The starting design was a 92-residue minibinder whose three helices lay mostly against loops of a 2Fe-2S ferredoxin-type domain from Paenibacillus. The structures and binding effects described here all came from computation, and none is an experimental finding.

Target sequence: MVDYRVTLLPSNQIFEVSPRELVLDAAVRQGIEIPYSCRNGTCRTCLFQVQEGTVIQEDAELCMLSQQEISMGRRLICMSTLKSDAILEKVSPRKIRP

Starting design: HRELRRRVRRAIRLNAYYYHPYYYEDEELSEEEYQEANRLMDELVRLSRNSPRAIVRQMKRSIELYIEAQEDPEAQAELEQAEEDFVRLILQ

The two are predicted to dock like this:
């Protein structure tokens, strides 16, 4: 069985994801520390930016993620699967507004 | 249920900023507001007997109406109705 390799930035954690397996599920079973809460797309805690690879947002219309964000390469990885190896970067909070 | 309506309104406003990132040139929520937006979604899902799918669908509709209401006063009545519908969805 062929697994895909995921690299998380900035942590540089690496883990493997099976075809059709949700990325977050694979991370949790392998003890990878990833921020998450809902695990069902209803919050944005697991928001990552795809830097490389093909990542599918499952049930996108039911996730708190706009089509514009999907087009930019943003994903909620609790509801994502892979079609390739991937590099994912955690979306960082922006600077506090004065 | 005035408190619930307040939470719904705040959740809509906060999530609108992060839901449409091309609208955030120099304006961003603080880290605390970002965490509050996520926590409010979790709370609304927990309070509801409806599926998370239904809550997200209602939230996305409410966010679109919120954005329209910033530019079109006629959308304000639709937003207020959507807020009431959201409260009813959670309480049923």

The binder's Asn15, Met41, Val56, Met59 and Lys60 surrounded the target's Met64, and Lys60 also hydrogen-bonded to the backbone nearby. Binder residues Tyr18, Tyr34 and Asn38 gathered at the target's Arg44, while Glu28 formed a salt bridge with the target's Arg94. This design was the first template, the running best on which each candidate was built and against which it was judged.

The first candidate had phenylalanine in place of Glu31, valine in place of Arg53 and tryptophan in place of Val56, and it scored below the template. Its pose was too uncertain to interpret. Val56 had nestled among the target's Thr42, Leu62, Cys63 and Met64, where a large ring may not fit.

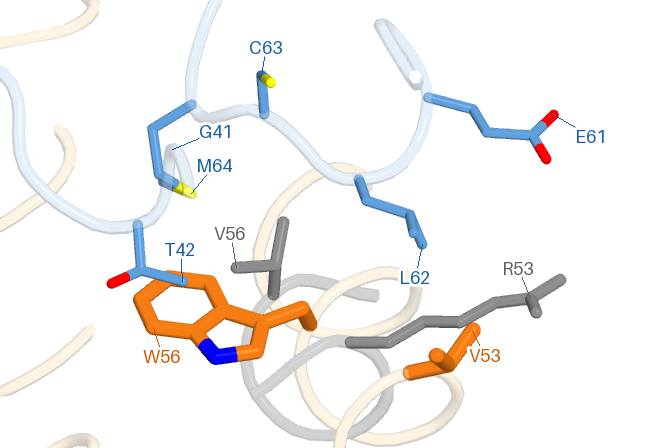
Tryptophan at 56 and valine at 53 near target Thr42, Leu62 and Met64, with old side chains gray, new ones orange and target residues blue. The close-ups each come from a single predicted structure, whose polar contacts are dashed; the description keeps to bonds found in a majority of the models.

Tyrosine in place of Val45, with phenylalanine in place of Val56, also came out behind in the prediction. Both valines had been near the target's Thr42. Crowding was plausible, but no reliable pose emerged to show it.

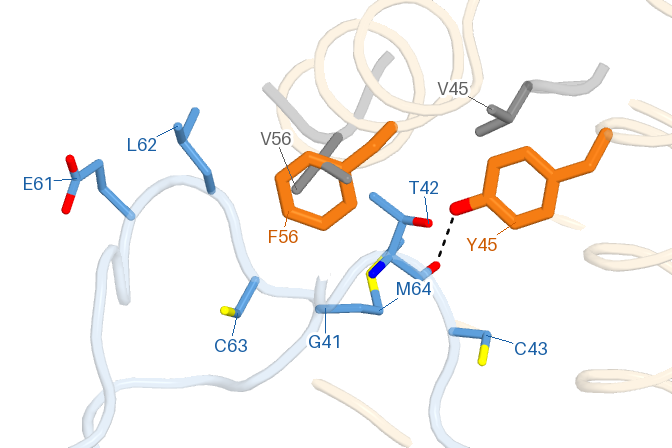
Phenylalanine at 56 and tyrosine at 45 near target Thr42, Cys43 and Leu62.

Alanine in place of both Glu28 and Arg57, plus tyrosine in place of Arg53, was predicted to be tolerated. Alanine could not keep the salt bridge to target Arg94, hinting that it was dispensable, though this pose too was doubtful.

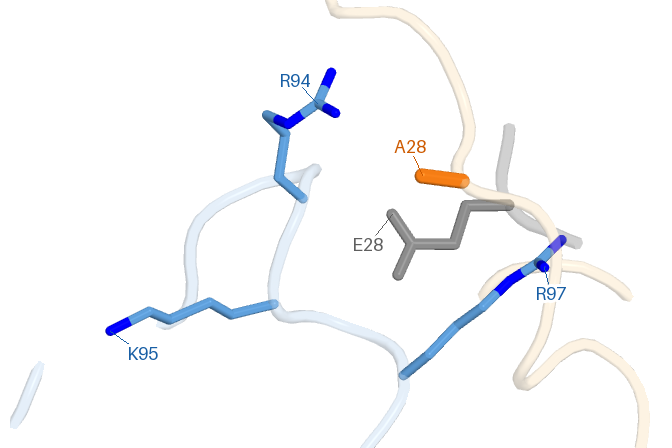
Alanine at 28 beside target Arg94 and Lys95.

Aspartate in place of Glu31 scored about level. The shorter side chain no longer rested steadily on target Pro93, and contacts with target Gln68, Glu69 and Arg94 faded elsewhere, apparently at little cost.

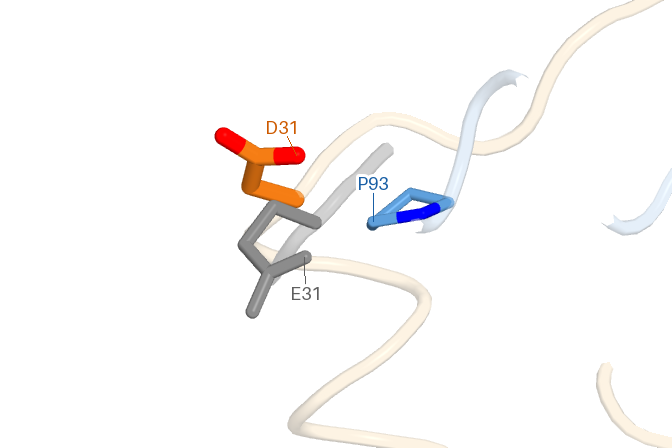
Aspartate at 31 beside target Pro93.

Arginine in place of Asn15, phenylalanine in place of Tyr19 and glutamate in place of Lys60 were together predicted to be damaging. The binder could not be placed with confidence. Lys60 had bonded to the backbone of target Ala60, Glu61 and Cys63, and glutamate cannot donate such bonds to carbonyl oxygens, which may have contributed.

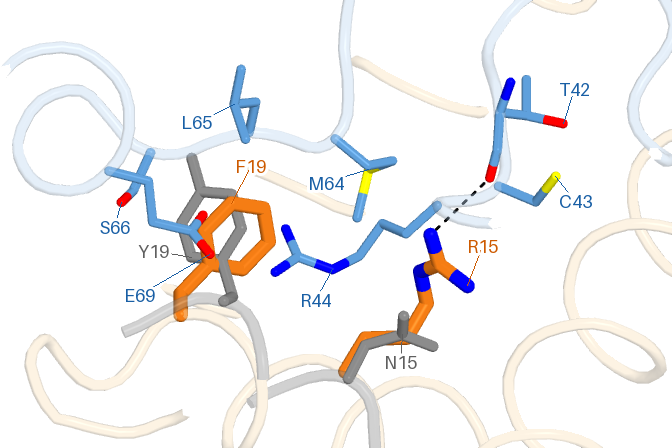
Phenylalanine at 19 and arginine at 15 near target Arg44, Met64 and Ser66.

Methionine in place of Tyr19, with valine in place of Leu29, came out ahead in the prediction and became the template. Met19 kept the tyrosine's contacts with target Leu65 and Ser66, including a backbone hydrogen bond, and also reached Arg44 and Met64. Its flexible chain may have suited that surface better than a rigid ring, although Val29 also gained a contact, with target Ile96.

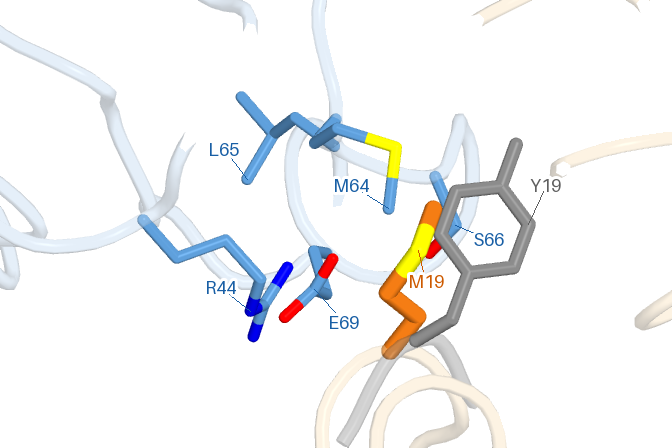
Methionine at 19 among target Arg44, Met64, Leu65 and Ser66.

On its own, isoleucine in place of Asp42 was predicted to be advantageous and was carried forward. It traded a hydrogen bond to target Ser37 for packing against Cys43, while the binder's Val29 slipped off Ile96. A nonpolar group probably suited the cysteine, and it costs less than a charge to withdraw from water.

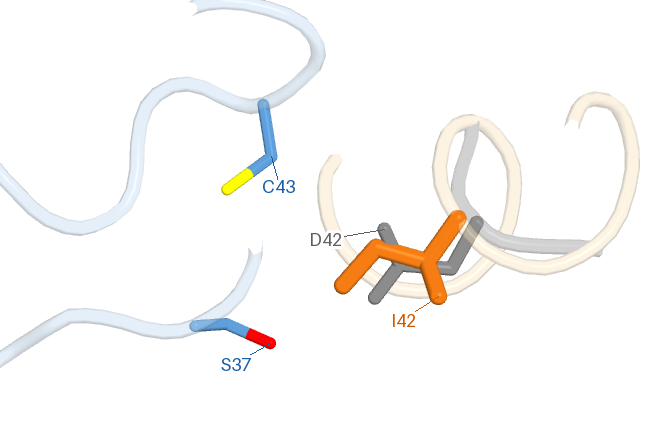
Isoleucine at 42 beside target Ser37 and Cys43.

Asparagine in place of Pro21 left the prediction essentially unchanged. The proline had only grazed target Gln68 and Met72 in this template, and asparagine found no lasting partner.

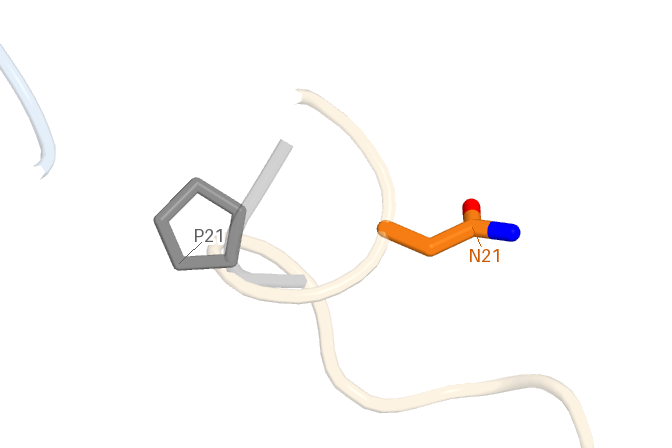
Asparagine at 21, with the old binder laid onto the new pose and no target residue close enough to draw.

Leucine in place of Tyr18, proline in place of Tyr23 and valine in place of Glu27 scored above the template and replaced it. Leu18 kept the backbone hydrogen bond to target Arg44, Pro23 stayed clear of the target, and Val27 brushed Ile96. The binder's Tyr22 gained a backbone bond to target Gln68, so the loop may have settled differently, but no one substitution could be credited.

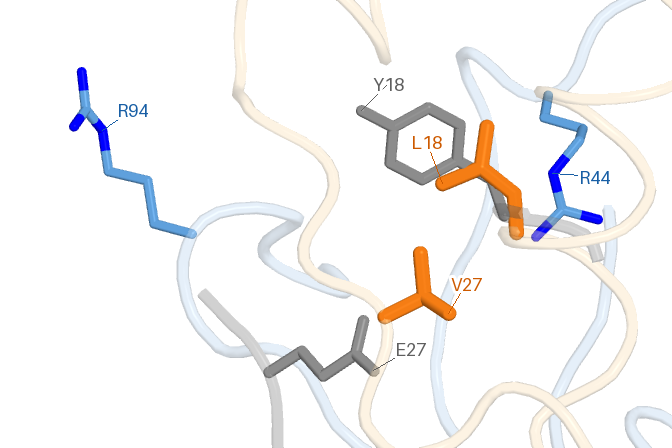
Leucine at 18 and valine at 27, with target Arg44 and Arg94.

With glutamine in place of Tyr22, the candidate came out even. The bond to target Gln68 survived, as expected of one made through the binder's backbone.

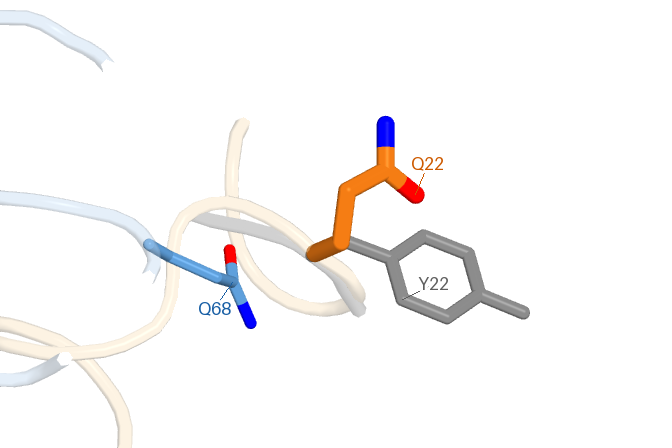
Glutamine at 22 beside target Gln68.

Aspartate in place of Tyr34, with glutamine in place of Asn50, came out ahead in the prediction and was kept. Asp34 still touched target Pro93 but lacked the tyrosine's hydrogen bond to the Arg44 backbone, and position 50 had no stable contact before or after. The contacts did not explain the gain, though a negative charge might suit this positively charged region.

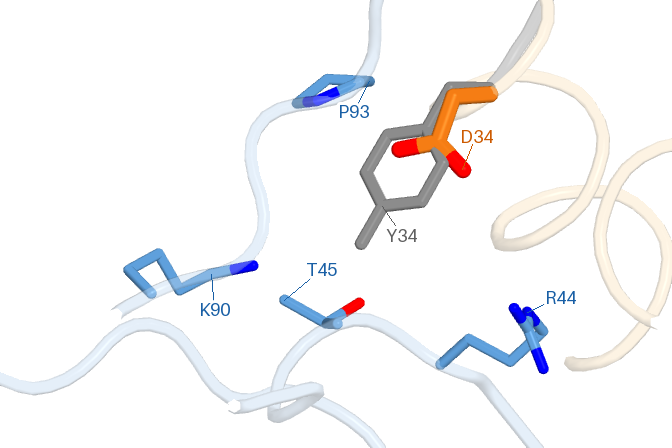
Aspartate at 34 near target Arg44, Thr45, Lys90 and Pro93.

A candidate with lysine in place of Tyr22, aspartate in place of Asn38 and arginine in place of Met41 scored below the template. Lys22 kept the backbone bond to target Gln68, but Asp38 lost the asparagine's hold on target Cys43, Arg44 and Thr45. Arg41 bonded to the backbone of target Thr42, where methionine had packed, and binder residues 18 and 19 left Arg44. Placing a long, charged side chain beside target Met64 may have shifted the binder.

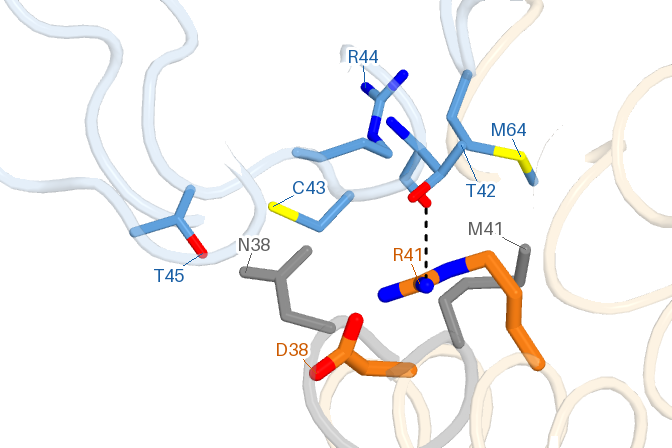
Arginine at 41 and aspartate at 38 near target Thr42, Cys43, Arg44 and Met64.

Phenylalanine in place of Leu18, threonine in place of Asn38 and glutamine in place of Lys60 came out far behind in the prediction. Phe18 retained the backbone bond to target Arg44, but Thr38 merely skimmed the loop that asparagine had bonded to. Lysine had reached the backbone of target Ala60, Glu61, Cys63 and Leu65, whereas shorter, neutral glutamine reached only Cys63. Both polar losses probably mattered.

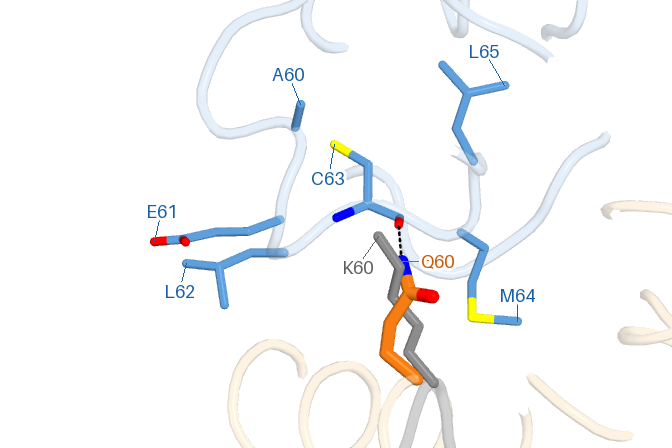
Glutamine at 60 beside the target stretch from Ala60 to Leu65.

Lysine in place of Leu18, isoleucine in place of Glu25 and phenylalanine in place of Pro52 were predicted to be severely damaging. Lys18 kept the backbone bond but brought a positive charge close to target Arg44. That repulsion may have outweighed Phe52 packing on target Asn40 and Ile25 brushing Arg94.

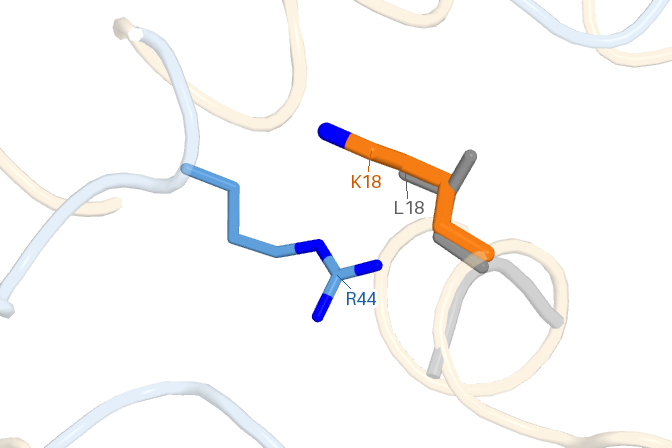
Lysine at 18 beside target Arg44.

The candidate with asparagine in place of Leu18, serine in place of His20 and methionine in place of Val56 scored far below the template. Asn18 and Ser20 bonded to target Arg94, while the bonds from this part of the binder to Arg44, Ser66 and Gln68 vanished, suggesting a changed seating. Met56 kept valine's other contacts but lost target Thr42.

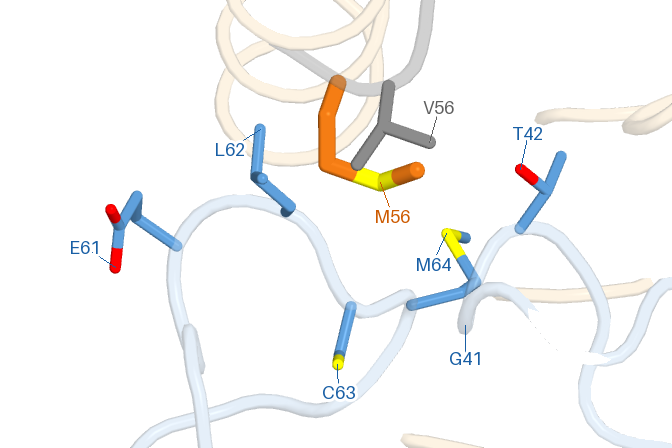
Methionine at 56 near target Thr42, Leu62, Cys63 and Met64.

Histidine in place of Glu28, with glutamine in place of Asn38, was predicted to be tolerated. His28 loosened a contact with target Lys95. Gln38 gave up target Cys43 and Arg44, and Leu18 lost its bond to Arg44, but the longer amide still hydrogen-bonded to Thr45, which may have been enough.

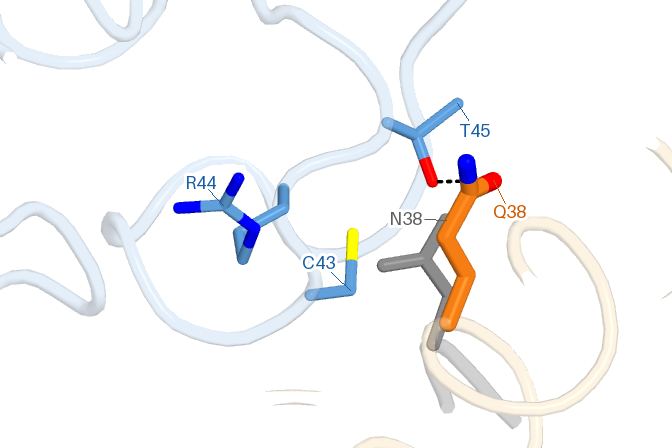
Glutamine at 38 near target Cys43, Arg44 and Thr45.

Phenylalanine in place of Asp34, tryptophan in place of Asn38 and threonine in place of Val56 together scored far lower. Phe34 added packing on target Ile96, and Thr56 hydrogen-bonded to target Thr42. Trp38, however, touched target Cys43 and Thr45 without any of asparagine's hydrogen bonds. That loss, or a hydroxyl in valine's largely nonpolar niche, could have been responsible.

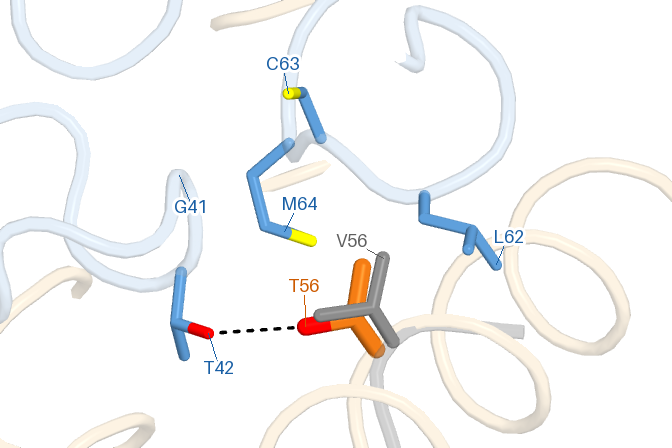
Threonine at 56 among target Thr42, Leu62, Cys63 and Met64.

Aspartate in place of Asn38, with tryptophan in place of Arg57, came out level in the prediction. Trp57 leaned on target Leu62, which arginine had hardly reached. This time Asp38 kept its packing and hydrogen-bonded to target Arg44 and Thr45, so its earlier detachment probably reflected the accompanying substitutions.

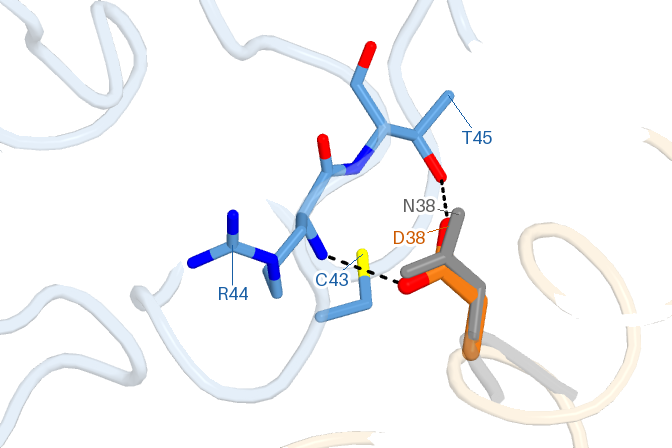
Aspartate at 38 beside target Cys43, Arg44 and Thr45.

The best design overall was therefore the template carrying Leu18, Met19, Pro23, Val27, Val29, Asp34, Ile42 and Gln50. It scored far above the starting design, and its interface was predicted with confidence.

Final design: HRELRRRVRRAIRLNAYLMHPYPYEDVEVSEEEDQEANRLMIELVRLSRQSPRAIVRQMKRSIELYIEAQEDPEAQAELEQAEEDFVRLILQ

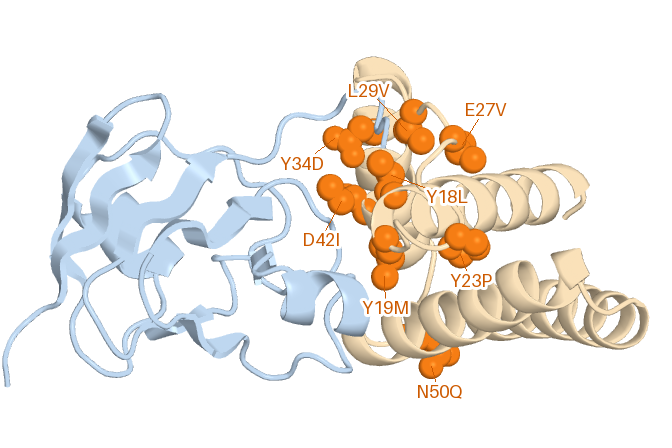
The final complex, with the target pale blue, the binder pale orange and side chains that differ from the start as orange spheres.

The predictions favored a binder that encloses the target's Met64 and grips the loop around Arg44. On the binder, that meant compact, nonpolar valine at 56, methionine at 19 and 41, and isoleucine at 42 against target Cys43, the only gain traced to a single substitution. They also favored lysine at 60 to bond with the target backbone, and asparagine, aspartate or glutamine at 38 to hydrogen-bond with target Thr45. Leucine at 18 and aspartate at 34 belonged to improved candidates, while positions 21, 22, 28 and 31 tolerated change.

The predictions argued against larger or polar side chains at 56, threonine or tryptophan at 38, replacing Lys60, arginine at 41, and lysine, asparagine or phenylalanine in place of Leu18. Each of these was tried only alongside other substitutions, so those warnings remain inferences.